# Designing a minibinder for a Clostridium head decoration protein

A surface that mixes greasy side chains, charged groups and exposed backbone poses an awkward chemical problem. A binder has to cover the hydrophobic parts while offering partners to any polar groups it cuts off from water. The site on our target, a head decoration protein from Clostridium, is such a mixture.

Target sequence: MDLFKKEGEFIPDSLFAGNDIPVLVEGITIASGQKLKRGTVIGIVTESKLAKKVDSSVSDGSENPECILTDDVDATNANVKSTGYISGYFNRSSLIVGDSDNIETYKNKLRILGIFVK

Starting binder, a helical protein of 66 residues: MKTLEELVEEYYEHQNFFYFIEGAREYLEEGGEIDLEEVKELLEKYYPEEAERLFRRFRRFLEELQ

Every structure and binding outcome here is predicted, and none has been measured. In each round, a script mutates the current lead, meaning the best design so far. Target residues are labelled as such, and all others belong to the binder.

Round 1. Tyr11Gln and Glu13Met, both in the first helix, reduce predicted binding. Tyr11 rests against target Ile112 and hydrogen-bonds to its backbone, whereas Glu13 has no lasting contact. The mutant cannot be placed reliably on the target. Loss of the tyrosine is the likelier cause, though the two mutations are not tested separately.

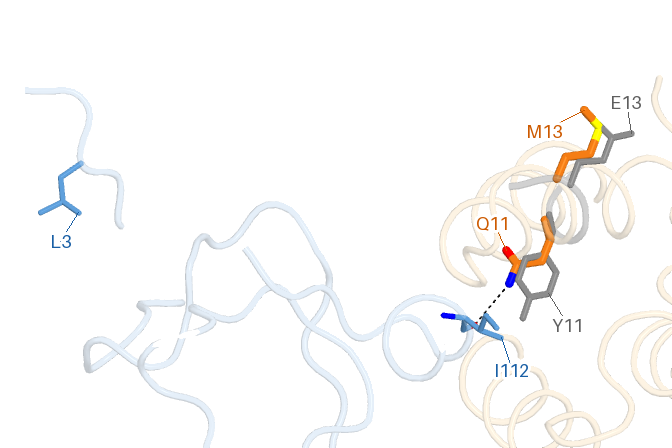
Tyr11Gln and Glu13Met with target Leu3 and Ile112, showing old side chains in gray, new ones in orange and target residues in blue. Here and below, any dashes link polar atoms that lie close in one sampled model; only those that persist from model to model count as bonds in the text.

Round 2. Tyr46Asp with Phe61Ile gives a large predicted loss. Phe61, in the fourth helix, covers target Ile21, Pro22, Leu24 and Ser87, and the mutant has no dependable binding position. Isoleucine may fit that patch less well than a flat ring. Tyr46 makes no steady contact, but a new charge there could disturb the third helix.

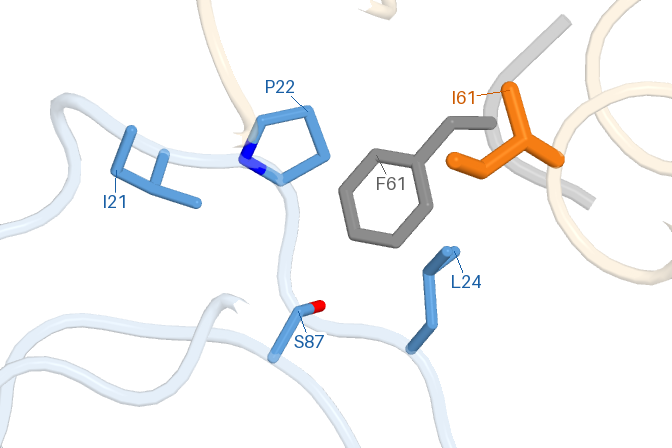
Phe61Ile beside target Ile21, Pro22, Leu24 and Ser87.

Round 3. With Tyr11Val and Arg53Ile, predicted affinity falls. Valine cannot supply the tyrosine's hydrogen bond, and isoleucine cannot replace the salt bridge from Arg53, in the fourth helix, to target Glu66. Either loss could matter, and the new complex is too uncertain to interpret.

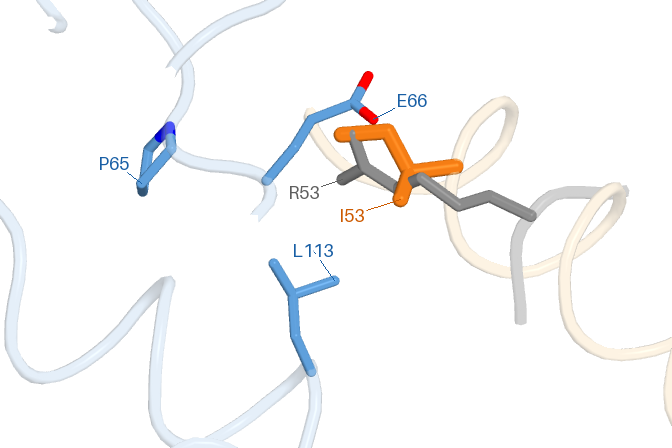
Arg53Ile with target Pro65, Glu66 and Leu113.

Round 4. Arg57Ile, alone in the fourth helix, underperforms in silico. The arginine hydrogen-bonds to the backbone of target Glu66, Ile86 and Leu113 and forms a salt bridge with that same glutamate. A hydrocarbon side chain can do neither, which may be why no clear binding mode emerges.

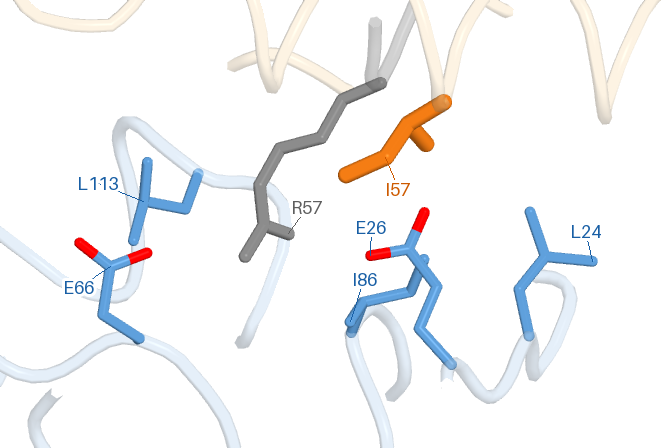
Arg57Ile among target Leu24, Glu26, Glu66, Ile86 and Leu113.

Round 5. Phe61His makes the modelled interaction much stronger and becomes the current lead. Histidine keeps a flat ring against target Ile21 and Leu24, while Phe17 gains contact with target Ile112. A smaller, more polar ring may suit a hydrophobic patch bordered by target Ser87, although the contacts do not fully explain so large a gain.

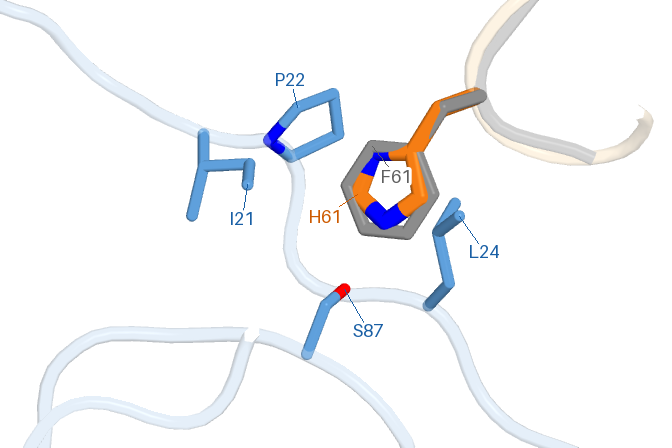
Phe61His beside target Ile21, Pro22, Leu24 and Ser87.

Round 6. Phe18Tyr and Glu50Asp improve predicted binding, and both are kept. In the second helix, Phe18 touches target Phe16. Tyrosine preserves that contact, adds target Asn19 and Ile21, and hydrogen-bonds to the backbone of target Gly18. Neither acid at position 50 has a steady partner here, so the tyrosine offers a plausible but unproven explanation.

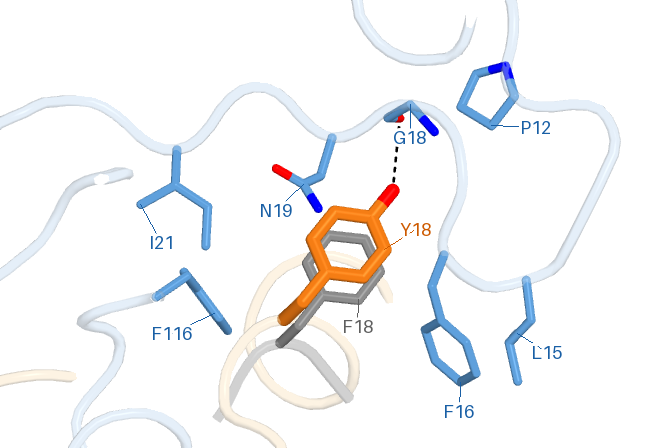
Phe18Tyr with target Phe16, Gly18, Asn19 and Ile21.

Round 7. Tyr18Met leaves predicted binding essentially unchanged, so the current lead keeps its tyrosine. Methionine gives up the hydrogen bond to target Gly18 and lies against target Ile21 and Phe116. Flexible hydrophobic packing seems to serve about as well as the ring and its hydroxyl.

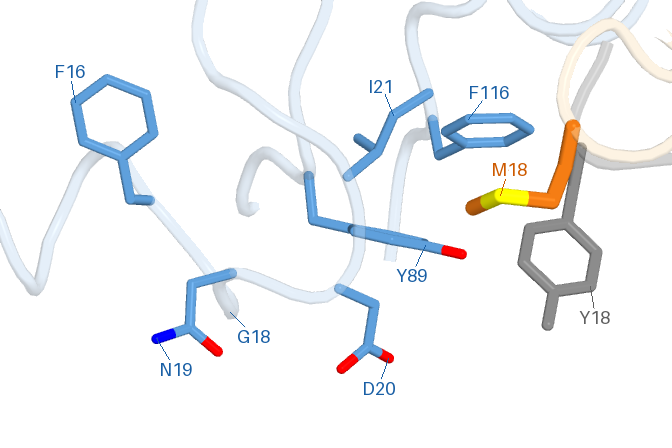
Tyr18Met with target Phe16, Gly18, Ile21 and Phe116.

Round 8. Tyr19Lys and His61Leu sharply reduce predicted affinity. Lysine loses the contacts that Tyr19, in the second helix, makes with target Leu15 and Phe16, while leucine keeps target Leu24 but loses target Pro22. The binder shifts, and the backbone hydrogen bond between Phe17 and target Arg111 disappears. New contacts, including a salt bridge from Asp50 to target Lys109, apparently cannot compensate.

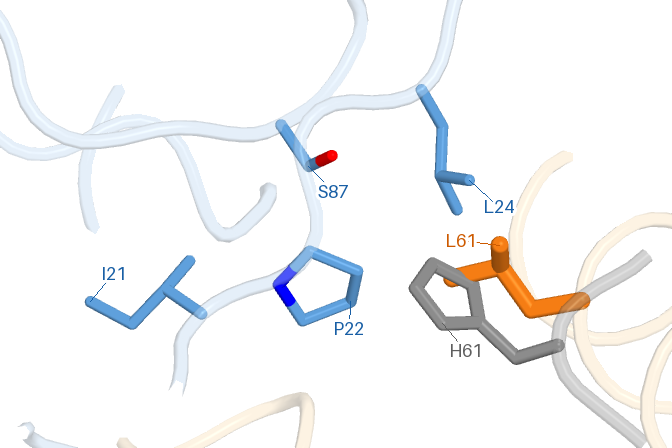
His61Leu beside target Ile21, Pro22, Leu24 and Ser87.

Round 9. Leu54Phe plus Arg57Met brings a large predicted loss. Leu54, in the fourth helix, sits against target Ile112 and Leu113, where phenylalanine may be too bulky. Methionine has much of arginine's reach but cannot donate its hydrogen bonds. The pair yields no trustworthy docked structure.

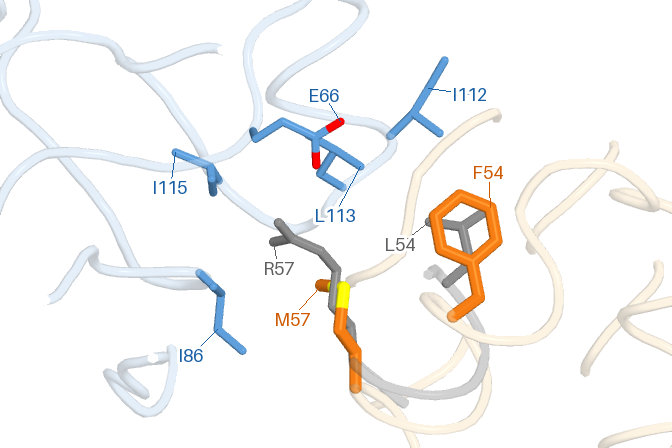
Leu54Phe and Arg57Met with target Glu66, Ile86, Ile112 and Leu113.

Round 10. After Tyr11Glu and Phe17Leu, the modelled interaction gets much weaker. Both original rings touch target Ile112, and Phe17, in the second helix, also covers target Leu113 and Gly114. The mutant's placement is uncertain, but removing both rings while putting a charge beside a hydrophobic residue is probably costly.

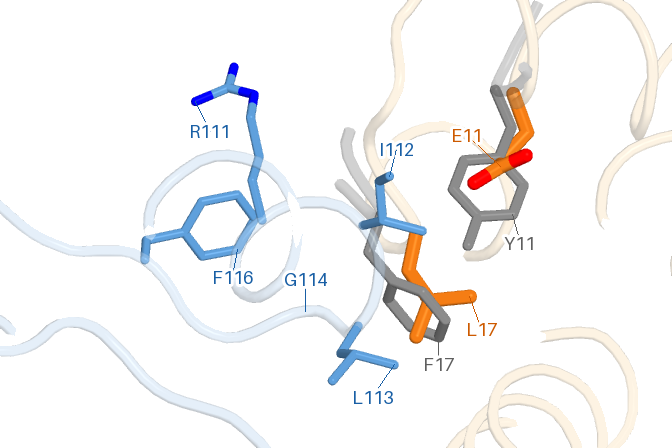
Tyr11Glu and Phe17Leu with target Arg111, Ile112, Leu113 and Gly114.

Round 11. Phe17Leu with Arg53Thr underperforms by a wide margin in silico. Leucine still reaches target Leu113 and Gly114, but loses target Ile112 and the backbone hydrogen bond to target Arg111. Threonine only grazes target Glu66, where arginine forms a salt bridge. Arg57 also lets go of target Leu113, and Arg60 loses its salt bridge to target Glu26, suggesting a wider loosening.

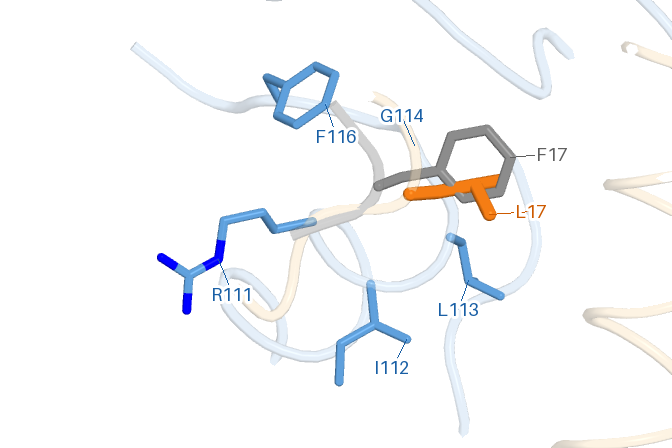
Phe17Leu with target Arg111, Ile112, Leu113 and Gly114.

Round 12. With Leu54Ile and Arg57Asn, predicted affinity rises, and both enter the current lead. Ile54 keeps the contact with target Ile112. Asparagine gives up target Glu66 but still hydrogen-bonds to the backbone of target Ile86 and Leu113, and Asp50 gains a salt bridge to target Lys109. Alongside rounds 4 and 9, this suggests that position 57 needs hydrogen bonding more than charge, though neither mutation can take sole credit.

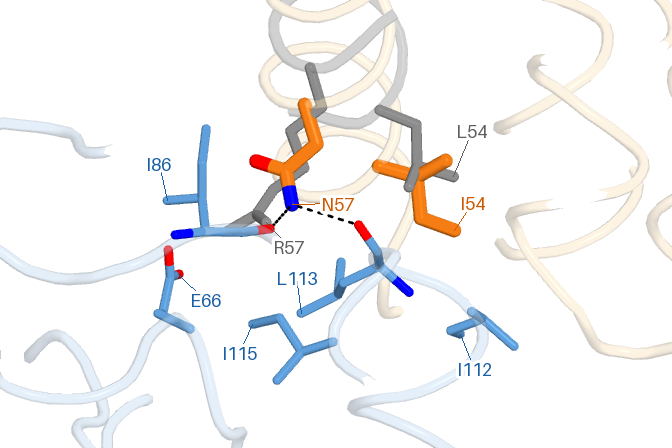
Leu54Ile and Arg57Asn with target Glu66, Ile86, Ile112 and Leu113.

Round 13. Phe17Tyr reduces predicted binding. The ring keeps its partners, from target Arg111 through Gly114, so local contacts do not explain the result. Farther away, Tyr19 loses target Phe16, and His61 loses target Ile21 and Pro22. Accommodating the hydroxyl may strain the fit elsewhere.

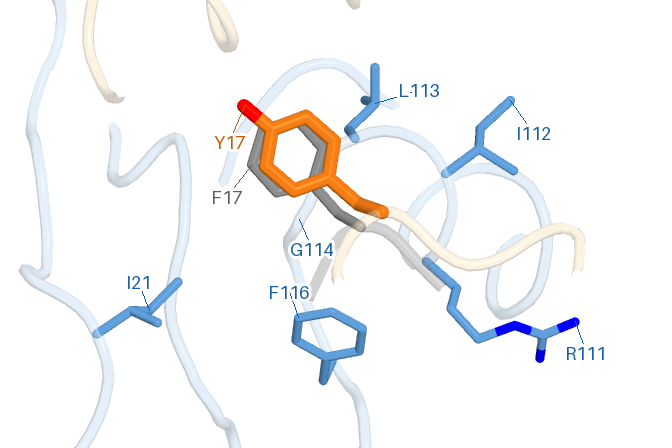
Phe17Tyr with target Ile21, Arg111, Ile112, Leu113 and Gly114.

Round 14. Tyr11Phe and Tyr47Val produce a large predicted loss. Phenylalanine still leans on target Ile112 but has no hydroxyl to bond with its backbone. In a binder loop, valine loses the contact that Tyr47 makes with the same residue. Both changes loosen the hold on one spot, and their shares cannot be separated.

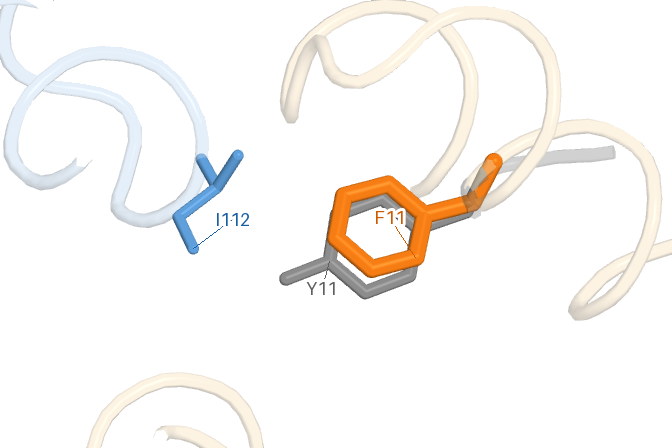
Tyr11Phe beside target Ile112.

Round 15. Tyr18Met with Phe20Leu outperforms the current lead in silico and replaces it. Methionine exchanges contact with target Phe16 for target Ile21 and Phe116, while position 20, also in the second helix, has no steady contact before or after. Because Tyr18Met alone is neutral in round 7, Leu20 may help indirectly, but the rest of the binder has also changed since then.

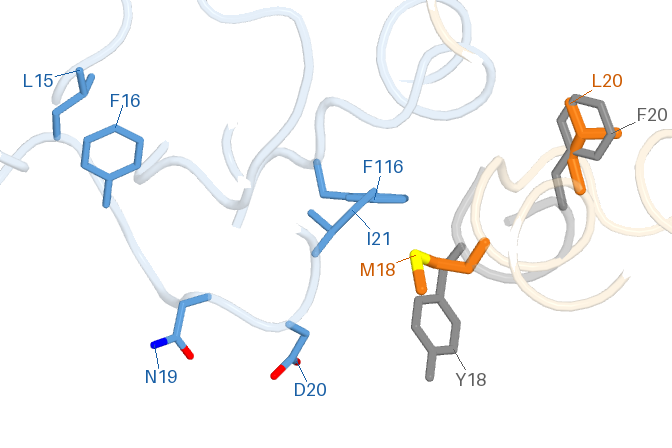
Tyr18Met and Phe20Leu with target Leu15, Phe16, Ile21 and Phe116.

Round 16. Tyr11Ile and Gln15His make predicted affinity fall steeply. In the loop after the first helix, histidine retains glutamine's backbone hydrogen bond to target Arg111. Isoleucine, however, loses touch with target Ile112, and His61 drops a hydrogen bond that it makes to target Ser87 in the current lead. The contacts point toward position 11 without proving it responsible.

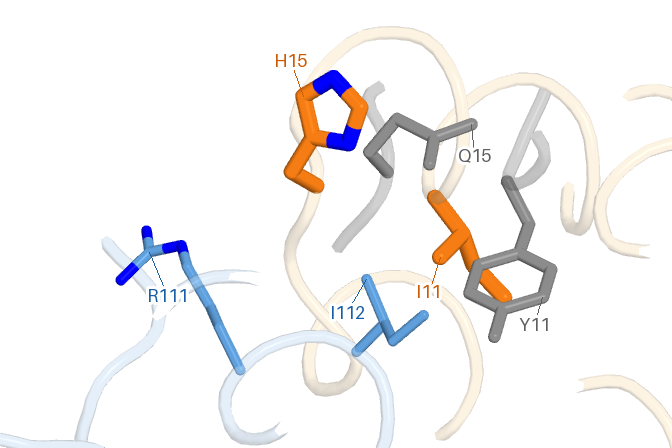
Tyr11Ile and Gln15His with target Arg111 and Ile112.

Round 17. Asn16Ile by itself greatly weakens the modelled interaction. This loop asparagine nestles against target Arg111 and Phe116, and its replacement leaves the binder without a reliable position. Asparagine adopts backbone shapes that branched isoleucine resists, so the mutation may distort the loop between the hydrogen-bonding residues 15 and 17.

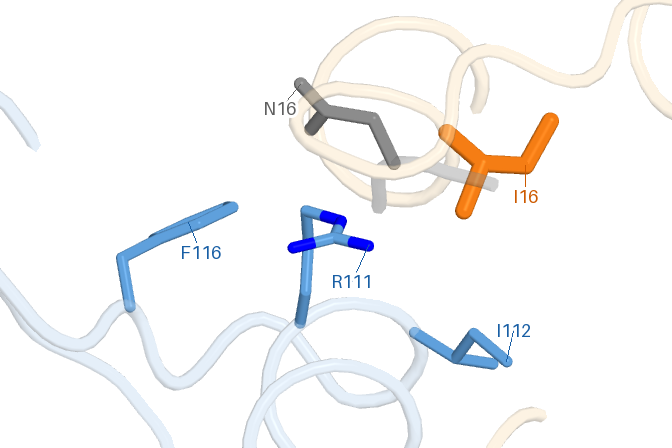
Asn16Ile with target Arg111, Ile112 and Phe116.

Round 18. With Tyr11Glu and Glu49Lys, predicted binding is greatly reduced. Glu49, in a loop, lies near target Glu63 but also pairs with target Lys109, so reversing its charge could trade one repulsion for another. The tyrosine's ring and hydroxyl are removed too, and no convincing complex is available to show which change matters more.

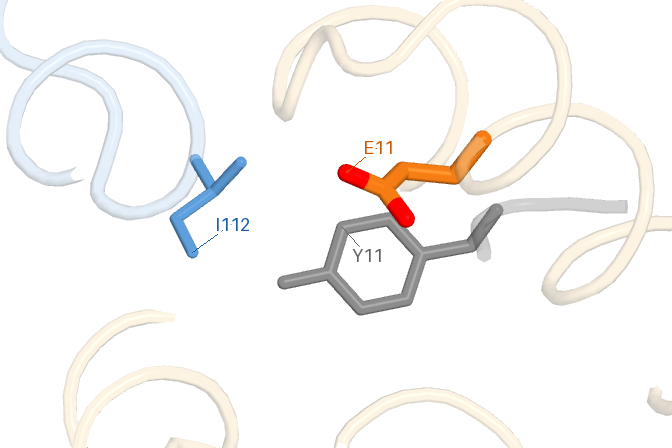
Tyr11Glu beside target Ile112.

Round 19. Tyr11Ile together with Glu64Met gives a large predicted loss. Near the end of the fourth helix, methionine keeps target Leu24 and adds target Pro22. Isoleucine touches target Ile112 this time but lacks the hydrogen bond, and both Phe17 and His61 lose target Ile21. The added packing does not appear to offset these losses.

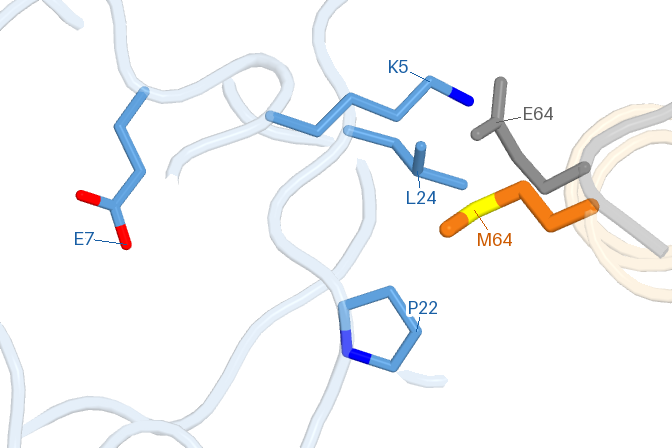
Glu64Met with target Lys5, Glu7, Pro22 and Leu24.

The best design overall is the lead from round 15, with predicted binding greatly improved over the start. Its net mutations are Phe18Met, Phe20Leu, Glu50Asp, Leu54Ile, Arg57Asn and Phe61His.

Final sequence: MKTLEELVEEYYEHQNFMYLIEGAREYLEEGGEIDLEEVKELLEKYYPEDAERIFRNFRRHLEELQ

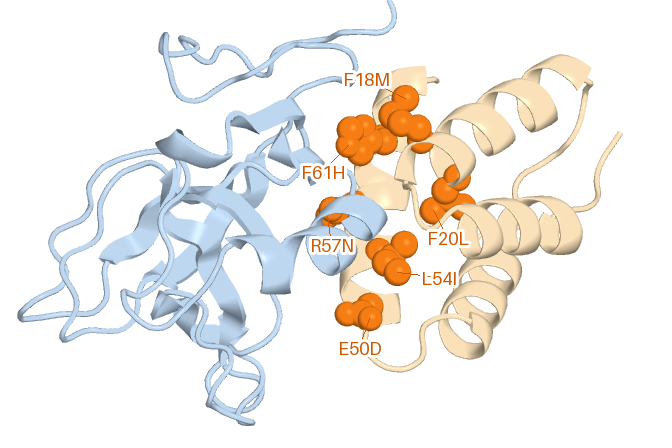
The whole final complex, with the target in pale blue, the binder in pale orange and side chains that differ from the start as orange spheres.

The predictions favor a binder that surrounds target Ile112 and Leu113 with hydrophobic side chains while hydrogen-bonding to the nearby backbone. Tyr11, Phe17, Tyr47 and Ile54 supply the packing, and the backbone of residues 14, 15 and 17 bonds to target Arg111. Single mutations support asparagine over isoleucine at 16 and phenylalanine over tyrosine at 17. Position 11 appears to need both ring and hydroxyl, although it is only ever changed alongside another residue. Position 18 is more tolerant, accepting tyrosine or methionine.

Along the fourth helix, the predictions favor polar side chains: a hydrogen-bond donor such as asparagine at 57 for the backbone of target Ile86 and Leu113, and histidine at 61 between target Ile21, Leu24 and Ser87. Complementary charges line this face, pairing Asp50 with target Lys109, Arg53 and Arg56 with target Glu66, and Arg60 with target Glu26. The main thing to avoid is trading a side chain that hydrogen-bonds to the target's backbone for a merely greasy one, since every design that does so at position 11 or 57 has weaker predicted binding.